Nanobody design against a Fructobacillus fructosus DDE-type integrase/transposase/recombinase

The target was a DDE-type integrase/transposase/recombinase from Fructobacillus fructosus, possibly a single domain of it. The site lay mostly on strands, where aromatic and aliphatic side chains mixed with charged ones. All binding outcomes here were computed from predicted structures, and nothing was measured.

Target sequence: MTKKYRKPVTEVLYAQGPNLIKQLDDQSGVWSADVTYIRVPSGQYMYFGTVYDPENRKVLAHKLSPIRDGRFVSDILVEALKRHQKPAYLHTDMGSEYTSSVFENLLATNHIRHSYS

Starting nanobody: EVQLQASGGGLVQAGGSLRLSCAASGRTLSNYVMAWFRQAPGKEREFVTAILWDGSSTSYTDSVKGRFTISRDNAKNTVYLEMNSLKPEDTAVYYCATFGLYFSGTGKVSPGDMYWGQGTQVTVSS

Predicted structure:
């Protein structure tokens, strides 16, 4: 009996398909993450990131930063996970911060499925 | 309209402590983020810390973590910044600011307009 060689997967594969939270009968165990921006004096932007629990209508964590990257959104999720029992799903858009390897690895390590809009 | 009054600044030696206050008046501040920013001479205004009005989430810029603590007193519509272990690089005009948050049913967040108080000077001598 010969062993089959399996090639390693060298690219990050994102979940493709329907919005997973639309398939749930209730939204228990679903968090949402989003980033918006605010303008401060001198014309700068600050990004405001959140992790939000829609069922309880509660912001679980937030951060303000002049930079919106994978670390920014990952830090917010880490803070939410420190204080709250993890969800089954985290819902985001397809922004580069949420498809970054640091953010996807954080979800995988915590056994949280990524739902995309 | 929201009016914000920051106070509590002063001159302190390195290692010292100060407490800043930001009193809000005008509109009720439900669903508003309260934040502190600072601006050192010749530098851009930078984020320091923020708190949700219900107190459930706080954030800090890295350079102040463990030294600064934001808190709120809803009965007085006031937010505080306790500053400990102050360093000369903390020297700046400190501004309080606020903006509302609006969430869709799916968690998309929209900020309202920002409101800014006048600043209070903090000077940390070496």
């Amino acid at each position: 009996m010969t062993k089959k060689y399996r090639k390693p997967v060298t690219e990050v594969l994102y979940a493709q398909g329907p919005n997973l939270i639309k398939q749930l009968d209730d939204q228990s165990g679903v968090w949402s993450a989003d980033v918006t921006y605010i303008r401060v004096p001198s014309g700068q932007y600050m990004y405001f990131g959140t992790v939000y629990d829609p069922e309880n209508r509660k912001v679980l964590a937030h951060k303000l930063s002049p930079i919106r990257d994978g670390r920014f959104v990952s830090d917010i999720l880490v803070e939410a996970l420190k204080r709250h029992q993890k969800p089954a799903y985290l819902h985001t858009d397809m922004g580069s911060e949420y498809t970054s390897s640091v953010f996807e690895n954080l979800l995988a390590t915590n056994h949280i499925r990524h739902s995309y809009s | 309209e929201v009016q914000l009054q920051a106070s509590g600044g002063g001159l302190v030696q390195a290692g010292g402590s100060l407490r800043l206050s930001c009193a809000a008046s005008g509109r009720t501040l439900s669903n508003y983020v309260m934040a502190w920013f600072r601006q050192a001479p010749g530098k851009e205004r930078e984020f320091v810390t923020a708190i949700l009005w219900d107190g459930s989430s706080t954030s800090y810029t890295d350079s102040v973590k463990g030294r600064f603590t934001i808190s709120r007193d809803n009965a007085k519509n006031t937010v505080y910044l306790e500053m400990n272990s102050l360093k000369p690089e903390d020297t700046a005009v400190y501004y309080c600011a606020t903006f509302g948050l609006y969430f869709s049913g799916t968690g998309k967040v929209s900020p309202g307009d920002m409101y800014w108080g006048q600043g209070t000077q903090v000077t940390v001598s070496s």

Numbering is sequential along each chain, not by an antibody scheme. Each candidate mutated the best nanobody so far, called the parent.

The first candidate carried Ser57→Lys/Phe99→Leu/Phe103→Met/Lys108→Asp. In CDR2, Ser57 had hydrogen-bonded to target His62. In CDR3, Phe99 had contacted target Ile38 and Phe48, Phe103 target Tyr52 and Val59, and Lys108 had salt-bridged target Asp34. It scored far below the parent. No reliable pose emerged, though charge repulsion and lost aromatic packing were plausible causes.

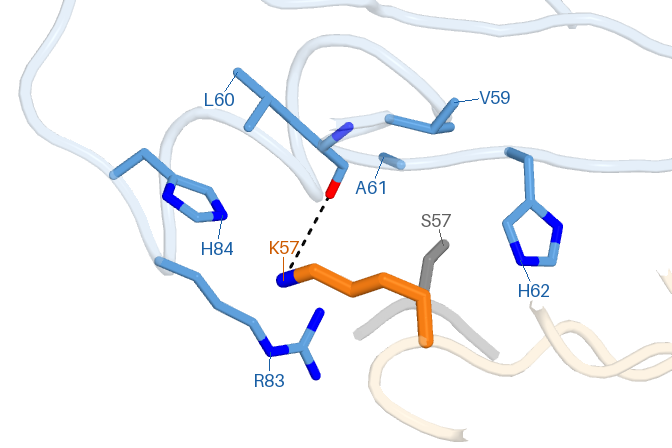
Ser57→Lys near target His62 and Arg83, with the old side chain gray, the new one orange and target residues blue. Here and below, any dashes link polar atoms that lie close in one sampled model; a bond that most other predictions lack is treated as absent in the text.

Next came Ala50→Arg/Ser59→Phe/Phe103→Trp/Met114→Asp. In CDR2, Ala50 had grazed target His62 and Ser59 had hydrogen-bonded to it, while CDR3's Met114 lay against target Ile38. Predicted affinity was far lower. The binder could not be placed confidently, leaving the cause unresolved.

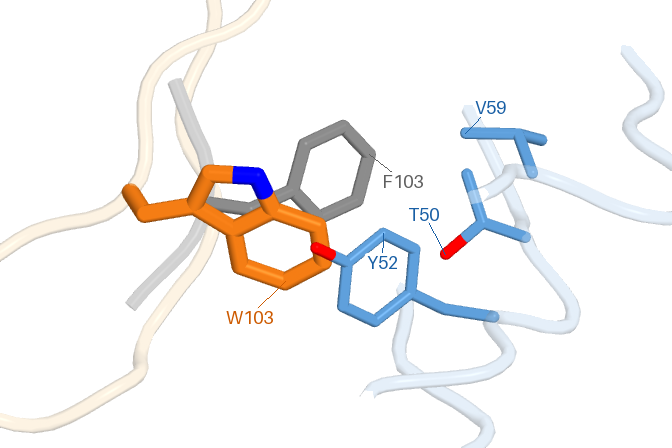
Phe103→Trp overlaid on the parent's pose, beside target Thr50, Tyr52 and Val59.

Ser59→Tyr/Lys108→Thr changed polar partners of target His62 and Asp34. It underperformed heavily in silico. The binder shifted, Tyr59 met target Lys63 and Leu64, and Thr108 found no stable partner, suggesting that the new packing could not replace the polar bonds.

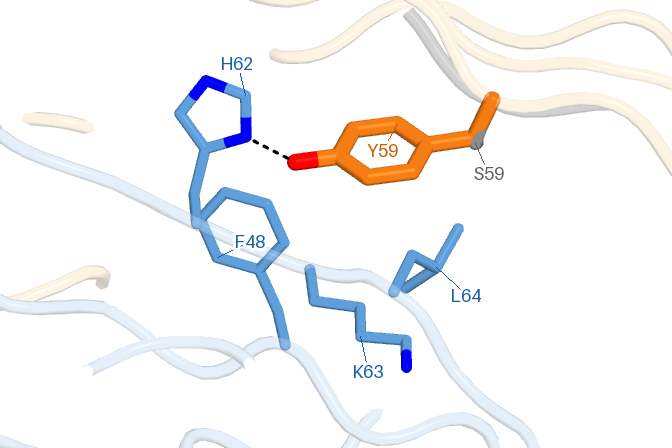
Ser59→Tyr in the candidate's pose, near target His62, Lys63 and Leu64.

Leu52→Trp/Ser57→Met/Ser59→His/Phe99→Gln replaced the CDR2 residues around target His62, along with a ring contacting target Phe48. The candidate scored far below the parent. Its pose was uncertain, but the larger side chains may have crowded the histidine.

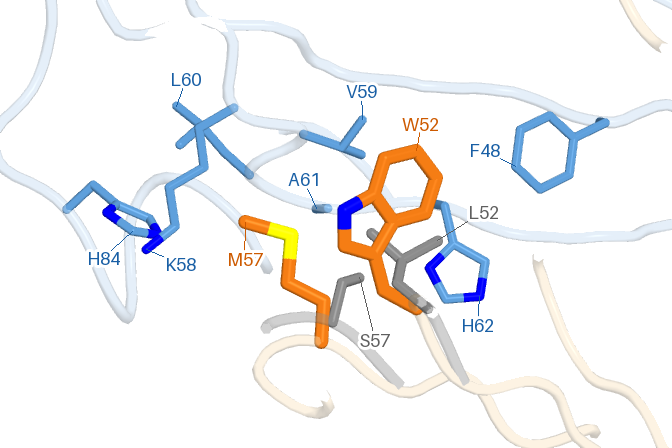
Leu52→Trp/Ser57→Met overlaid on the parent's pose, near target Val59 and His62.

In Val33→Tyr/Ser56→Ala/Phe99→Pro/Lys108→Arg, CDR1's Val33 had shared target Phe48 with Phe99, and CDR2's Ser56 had brushed target Lys58. Predicted affinity was much lower. There was no dependable pose, although proline might have distorted the base of CDR3.

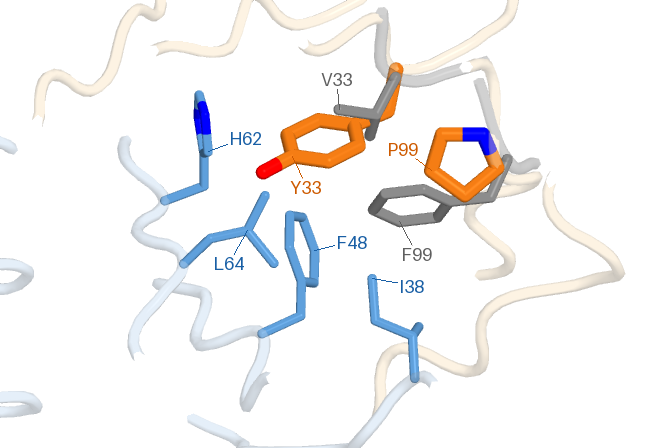
Val33→Tyr/Phe99→Pro overlaid on the parent's pose, near target Ile38 and Phe48.

Ala50→Arg/Leu52→Tyr enlarged neighbors of target His62, of which Leu52 also touched target Val59. This scored far below the parent. Both new side chains reached the histidine, but the binder moved and its Ser57 and Ser59 lost hydrogen bonds there, probably displaced by the added bulk.

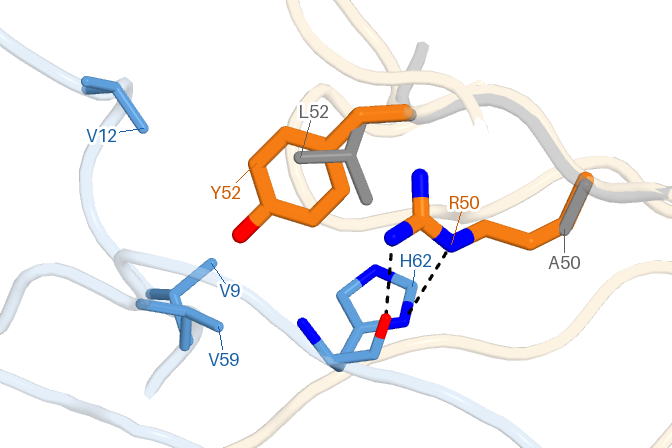
Ala50→Arg/Leu52→Tyr in the candidate's pose, beside target Val59 and His62.

Ser57→Asp/Gly100→Arg altered a serine bonded to target His62 and a CDR3 glycine without stable contacts. It outperformed the parent in silico and replaced it. Asp57 kept the hydrogen bonds, packed against target Ala61 and His62, and formed a salt bridge with target Arg83. Arg100 had no steady partner, so the bridge was the likelier explanation, though neither mutation was tested alone.

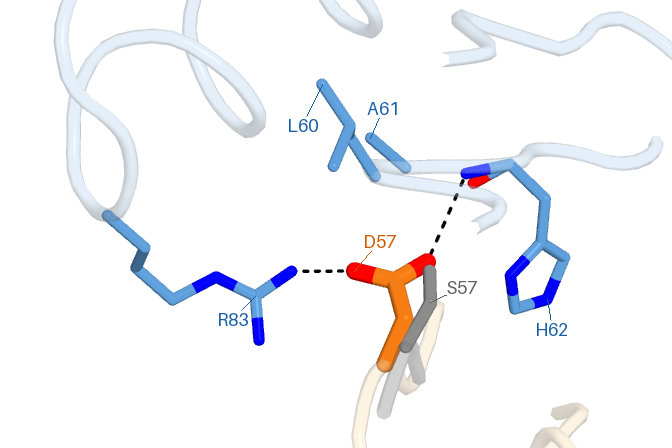
Ser57→Asp beside target Ala61, His62 and Arg83.

Phe99→Leu/Gly107→Met followed in CDR3. Phe99 had spanned target Ile38, Phe48 and Leu64, and the Gly107 backbone had bonded to target Ser32. Predicted affinity was lower. In a shifted pose, Met107 touched target Tyr52 and Leu99 retained only target Ile38, suggesting that leucine lacked the ring's reach.

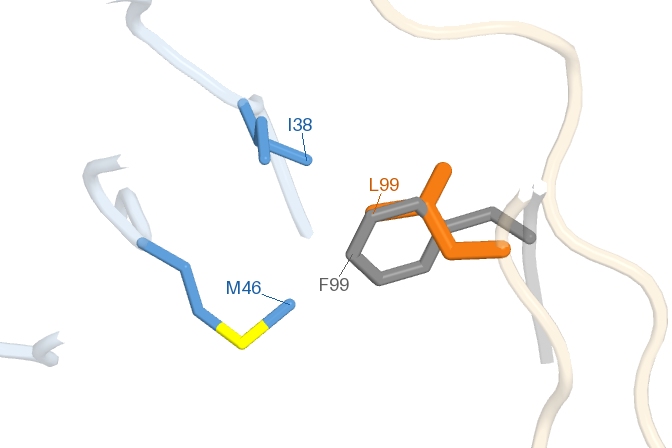
Phe99→Leu in the candidate's pose, near target Ile38 and Met46.

Val33→Ser/Gly105→Ser/Thr106→Ser/Pro111→Leu involved little existing contact except at CDR3's Pro111, which rested on target Thr36, Ile38 and Phe48. The candidate scored above the parent and was carried forward. The pose adjusted, Leu111 contacted target Ile38, and the backbones of binder Ser106 and Val109 bonded to target Ser32 and Asp34, respectively. Removing proline may have let the loop settle, but its effect was not isolated.

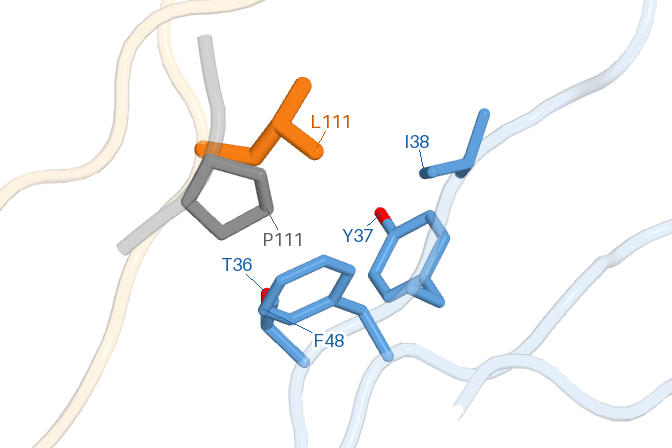
Pro111→Leu beside target Thr36, Ile38 and Phe48.

With Leu52→Thr/Phe103→Thr/Ser106→Phe/Gly107→His, hydrophobic partners of target Val59 shrank and small residues near target Ser32 grew. It underperformed sharply in silico. No trustworthy pose resulted, so lost hydrophobic cover was only a possible cause.

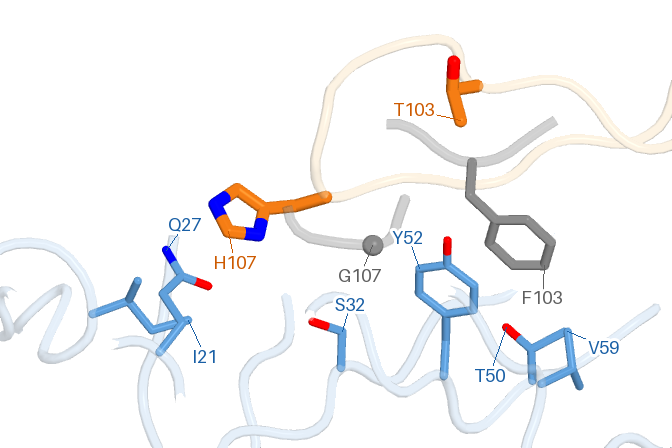
Phe103→Thr/Gly107→His overlaid on the parent's pose, near target Ser32, Tyr52 and Val59.

Asp54→Tyr/Phe103→Tyr/Ser106→Asn/Ser110→Asn came next. Binder Asp54 and Ser110 had skimmed target Lys58 and Thr36, respectively, while Phe103 covered target Thr50, Tyr52 and Val59. Predicted affinity was far lower. Tyr54 bonded to target His62, Tyr103 kept only target Tyr52, and Asn106 lost the backbone bond to target Ser32. The shifted pose apparently cost more than it gained.

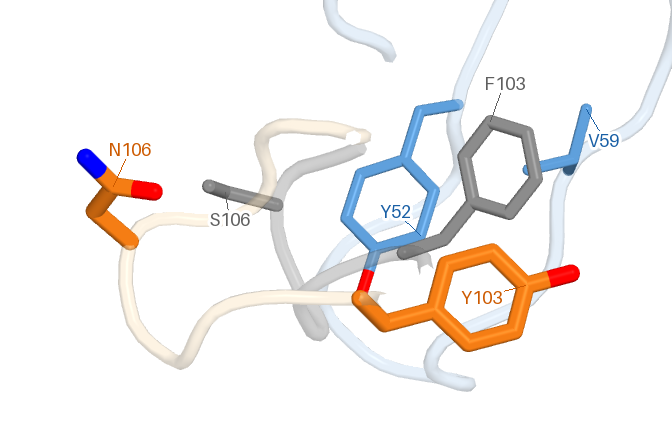
Phe103→Tyr/Ser106→Asn in the candidate's pose, with target Tyr52 and Val59.

Asp54→Val/Ser110→Asn changed just those light contacts with target Lys58 and Thr36. It scored far below the parent. Val54 stayed peripheral, Asn110 had no stable partner, and binder Trp53 left target Val59 as the pose moved. These modest changes did not explain so large a drop.

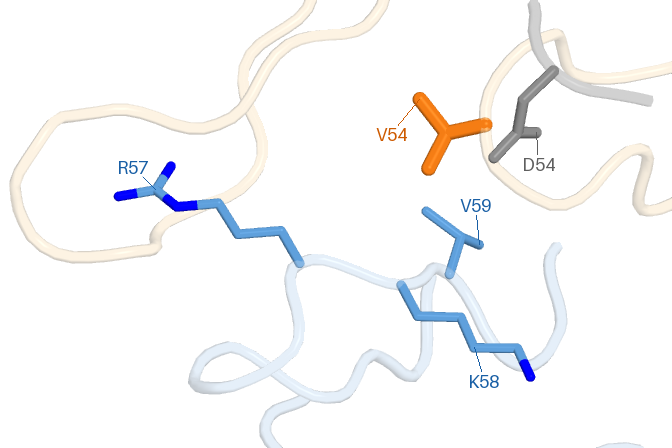
Asp54→Val near target Arg57, Lys58 and Val59.

Ser33→Val/Asp57→Ser/Phe103→Tyr/Leu111→Pro mostly restored starting residues, altering partners of target Arg83, Thr50 and Ile38. The candidate greatly underperformed in silico. In a changed pose, Ser57 still bonded to target His62 but lacked the salt bridge, and Tyr103 missed target Thr50. Either loss could have contributed.

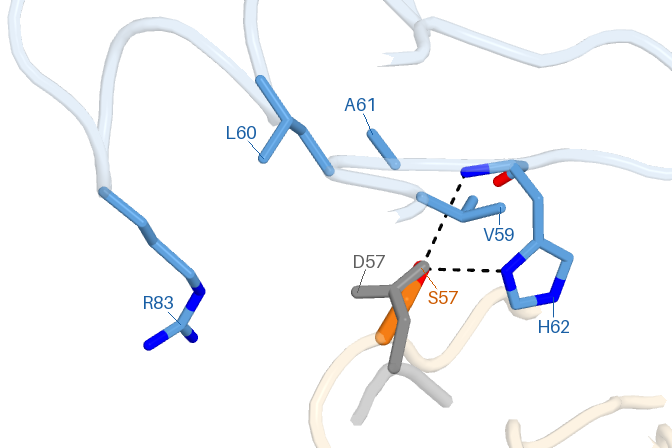
Asp57→Ser beside target Ala61, His62 and Arg83.

Asp57→Ser/Arg100→Gly/Ser106→Ile/Leu111→Pro replaced residues touching target Arg83, Ser32 and Ile38, plus the unpartnered Arg100. Predicted affinity was much lower. Ser57 moved to the backbone of target Leu64 and Ile106 made no lasting contact, consistent with the aspartate having helped position CDR2.

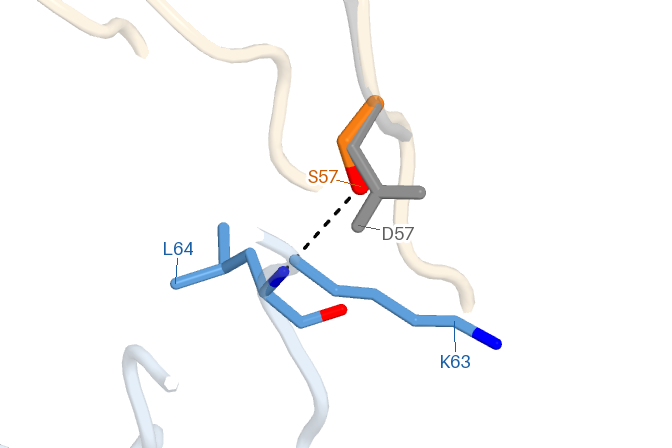
Asp57→Ser in the candidate's pose, near target Lys63 and Leu64.

In Leu52→Met/Ser56→Glu/Gly112→Val/Asp113→Glu, Leu52 had contacted target Val59 and His62, Ser56 had grazed target Lys58, and the CDR3 pair had no steady partners. It scored above the parent and took its place. Met52 kept leucine's contacts and added target Phe48, while Glu56 only brushed target Lys58 and the CDR3 pair stayed unengaged. Methionine's flexible reach may have helped, as might charge attraction at Glu56.

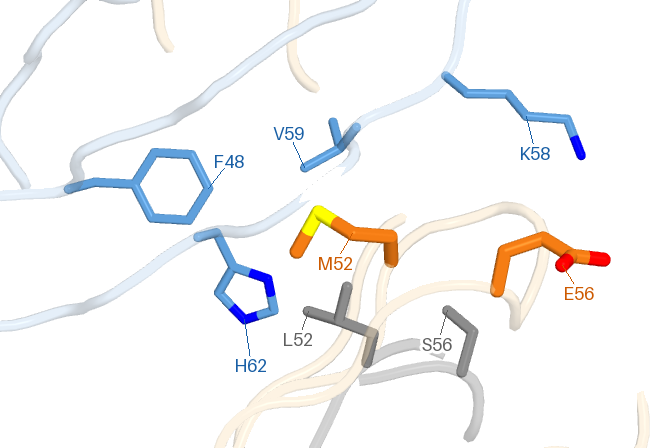
Leu52→Met/Ser56→Glu beside target Phe48, Lys58, Val59 and His62.

Leu101→Val/Ser106→Ile/Ser110→Gly/Leu111→Met changed CDR3, where the leucines had rested on target Phe48 and Ile38 and the serines made only glancing contacts. It underperformed substantially in silico. Val101 retained target Phe48 and the Ile106 backbone bonded to target Ser32, but Met111 left target Ile38, possibly exposing that hydrophobic patch.

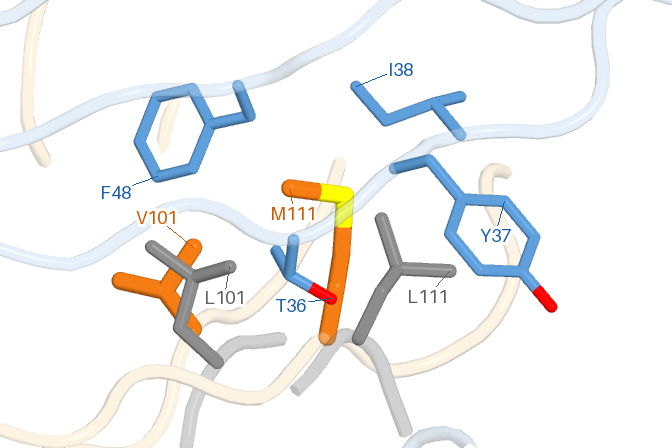
Leu101→Val/Leu111→Met near target Thr36, Ile38 and Phe48.

Leu101→Tyr/Lys108→Leu replaced a partner of target Phe48 and the lysine that now salt-bridged target Asp93. Predicted affinity was far lower. Tyr101 touched target Phe48 and Val59, while Leu108 lay against target Asp34. Removing a positive charge beside these aspartates was a likely cost.

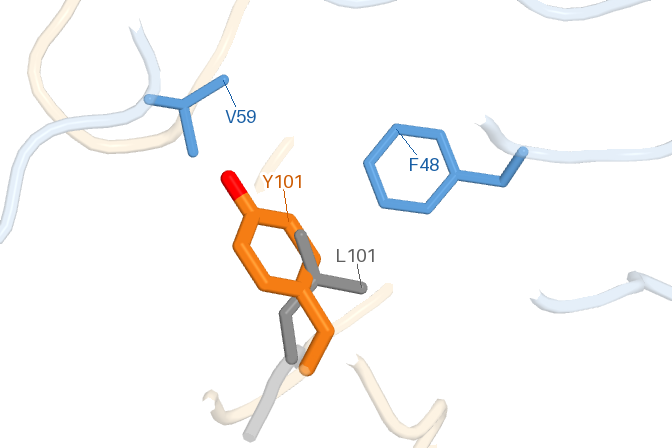
Leu101→Tyr beside target Phe48 and Val59.

Ala50→Tyr/Leu101→Ile/Ser105→Asn/Gly107→Thr altered partners of target His62 and Phe48, plus two largely unengaged CDR3 residues. It scored far below the parent. Tyr50 gained hydrogen bonds to target His62 and Lys63, but the binder shifted and its Met52 and Trp53 lost target Val59. The large ring may have wedged CDR2 aside.

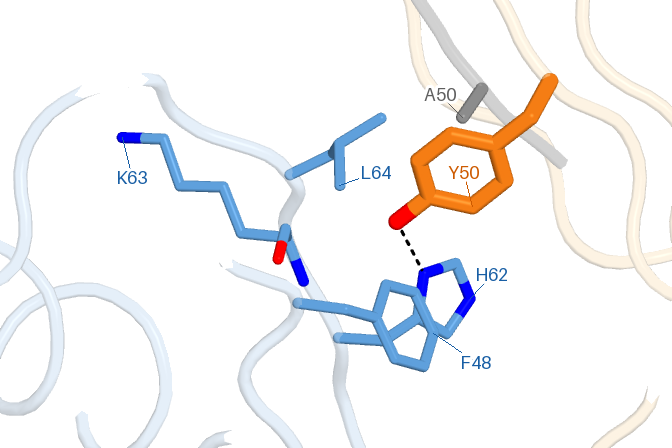
Ala50→Tyr among target Phe48, His62, Lys63 and Leu64.

The best design combined Ser57→Asp/Gly100→Arg, Val33→Ser/Gly105→Ser/Thr106→Ser/Pro111→Leu and Leu52→Met/Ser56→Glu/Gly112→Val/Asp113→Glu. It scored far above the starting nanobody, with a confidently predicted interface.

Final nanobody: EVQLQASGGGLVQAGGSLRLSCAASGRTLSNYSMAWFRQAPGKEREFVTAIMWDGEDTSYTDSVKGRFTISRDNAKNTVYLEMNSLKPEDTAVYYCATFRLYFSSSGKVSLVEMYWGQGTQVTVSS

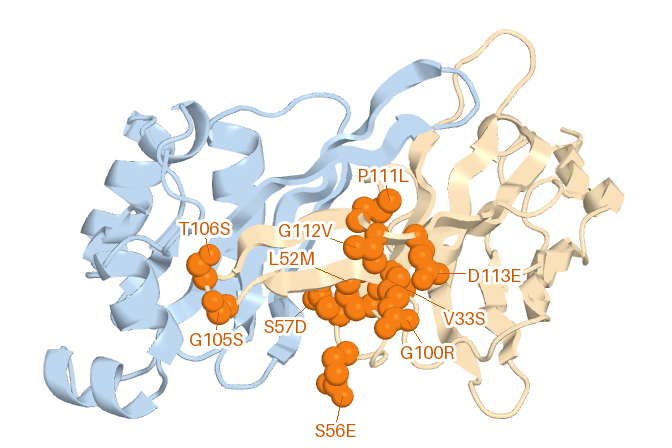
The final complex, with the target pale blue, the binder pale orange and side chains that differ from the start as orange spheres.

The predictions favored a hydrophobic center, with binder Met52, Phe99 and Leu101 on target Phe48, binder Trp53 and Phe103 on target Val59, and binder Leu111 and Met114 on target Ile38. Around it, they favored an acid at binder position 57 for target Arg83, lysine at 108 for target Asp34 and Asp93, and a small hydrogen-bonding serine at 59 for target His62. The backbone of binder Val109 bonded to target Asp34, and framework Arg45 and Trp116 covered target Val40 and Pro41.

They disfavored candidates with bulky residues at binder positions 50 or 59, aromatics at 52, or replacements for Asp54, Phe99, Phe103, Gly107, Lys108 or Ser110. Because mutations always came in groups, these were patterns rather than isolated effects.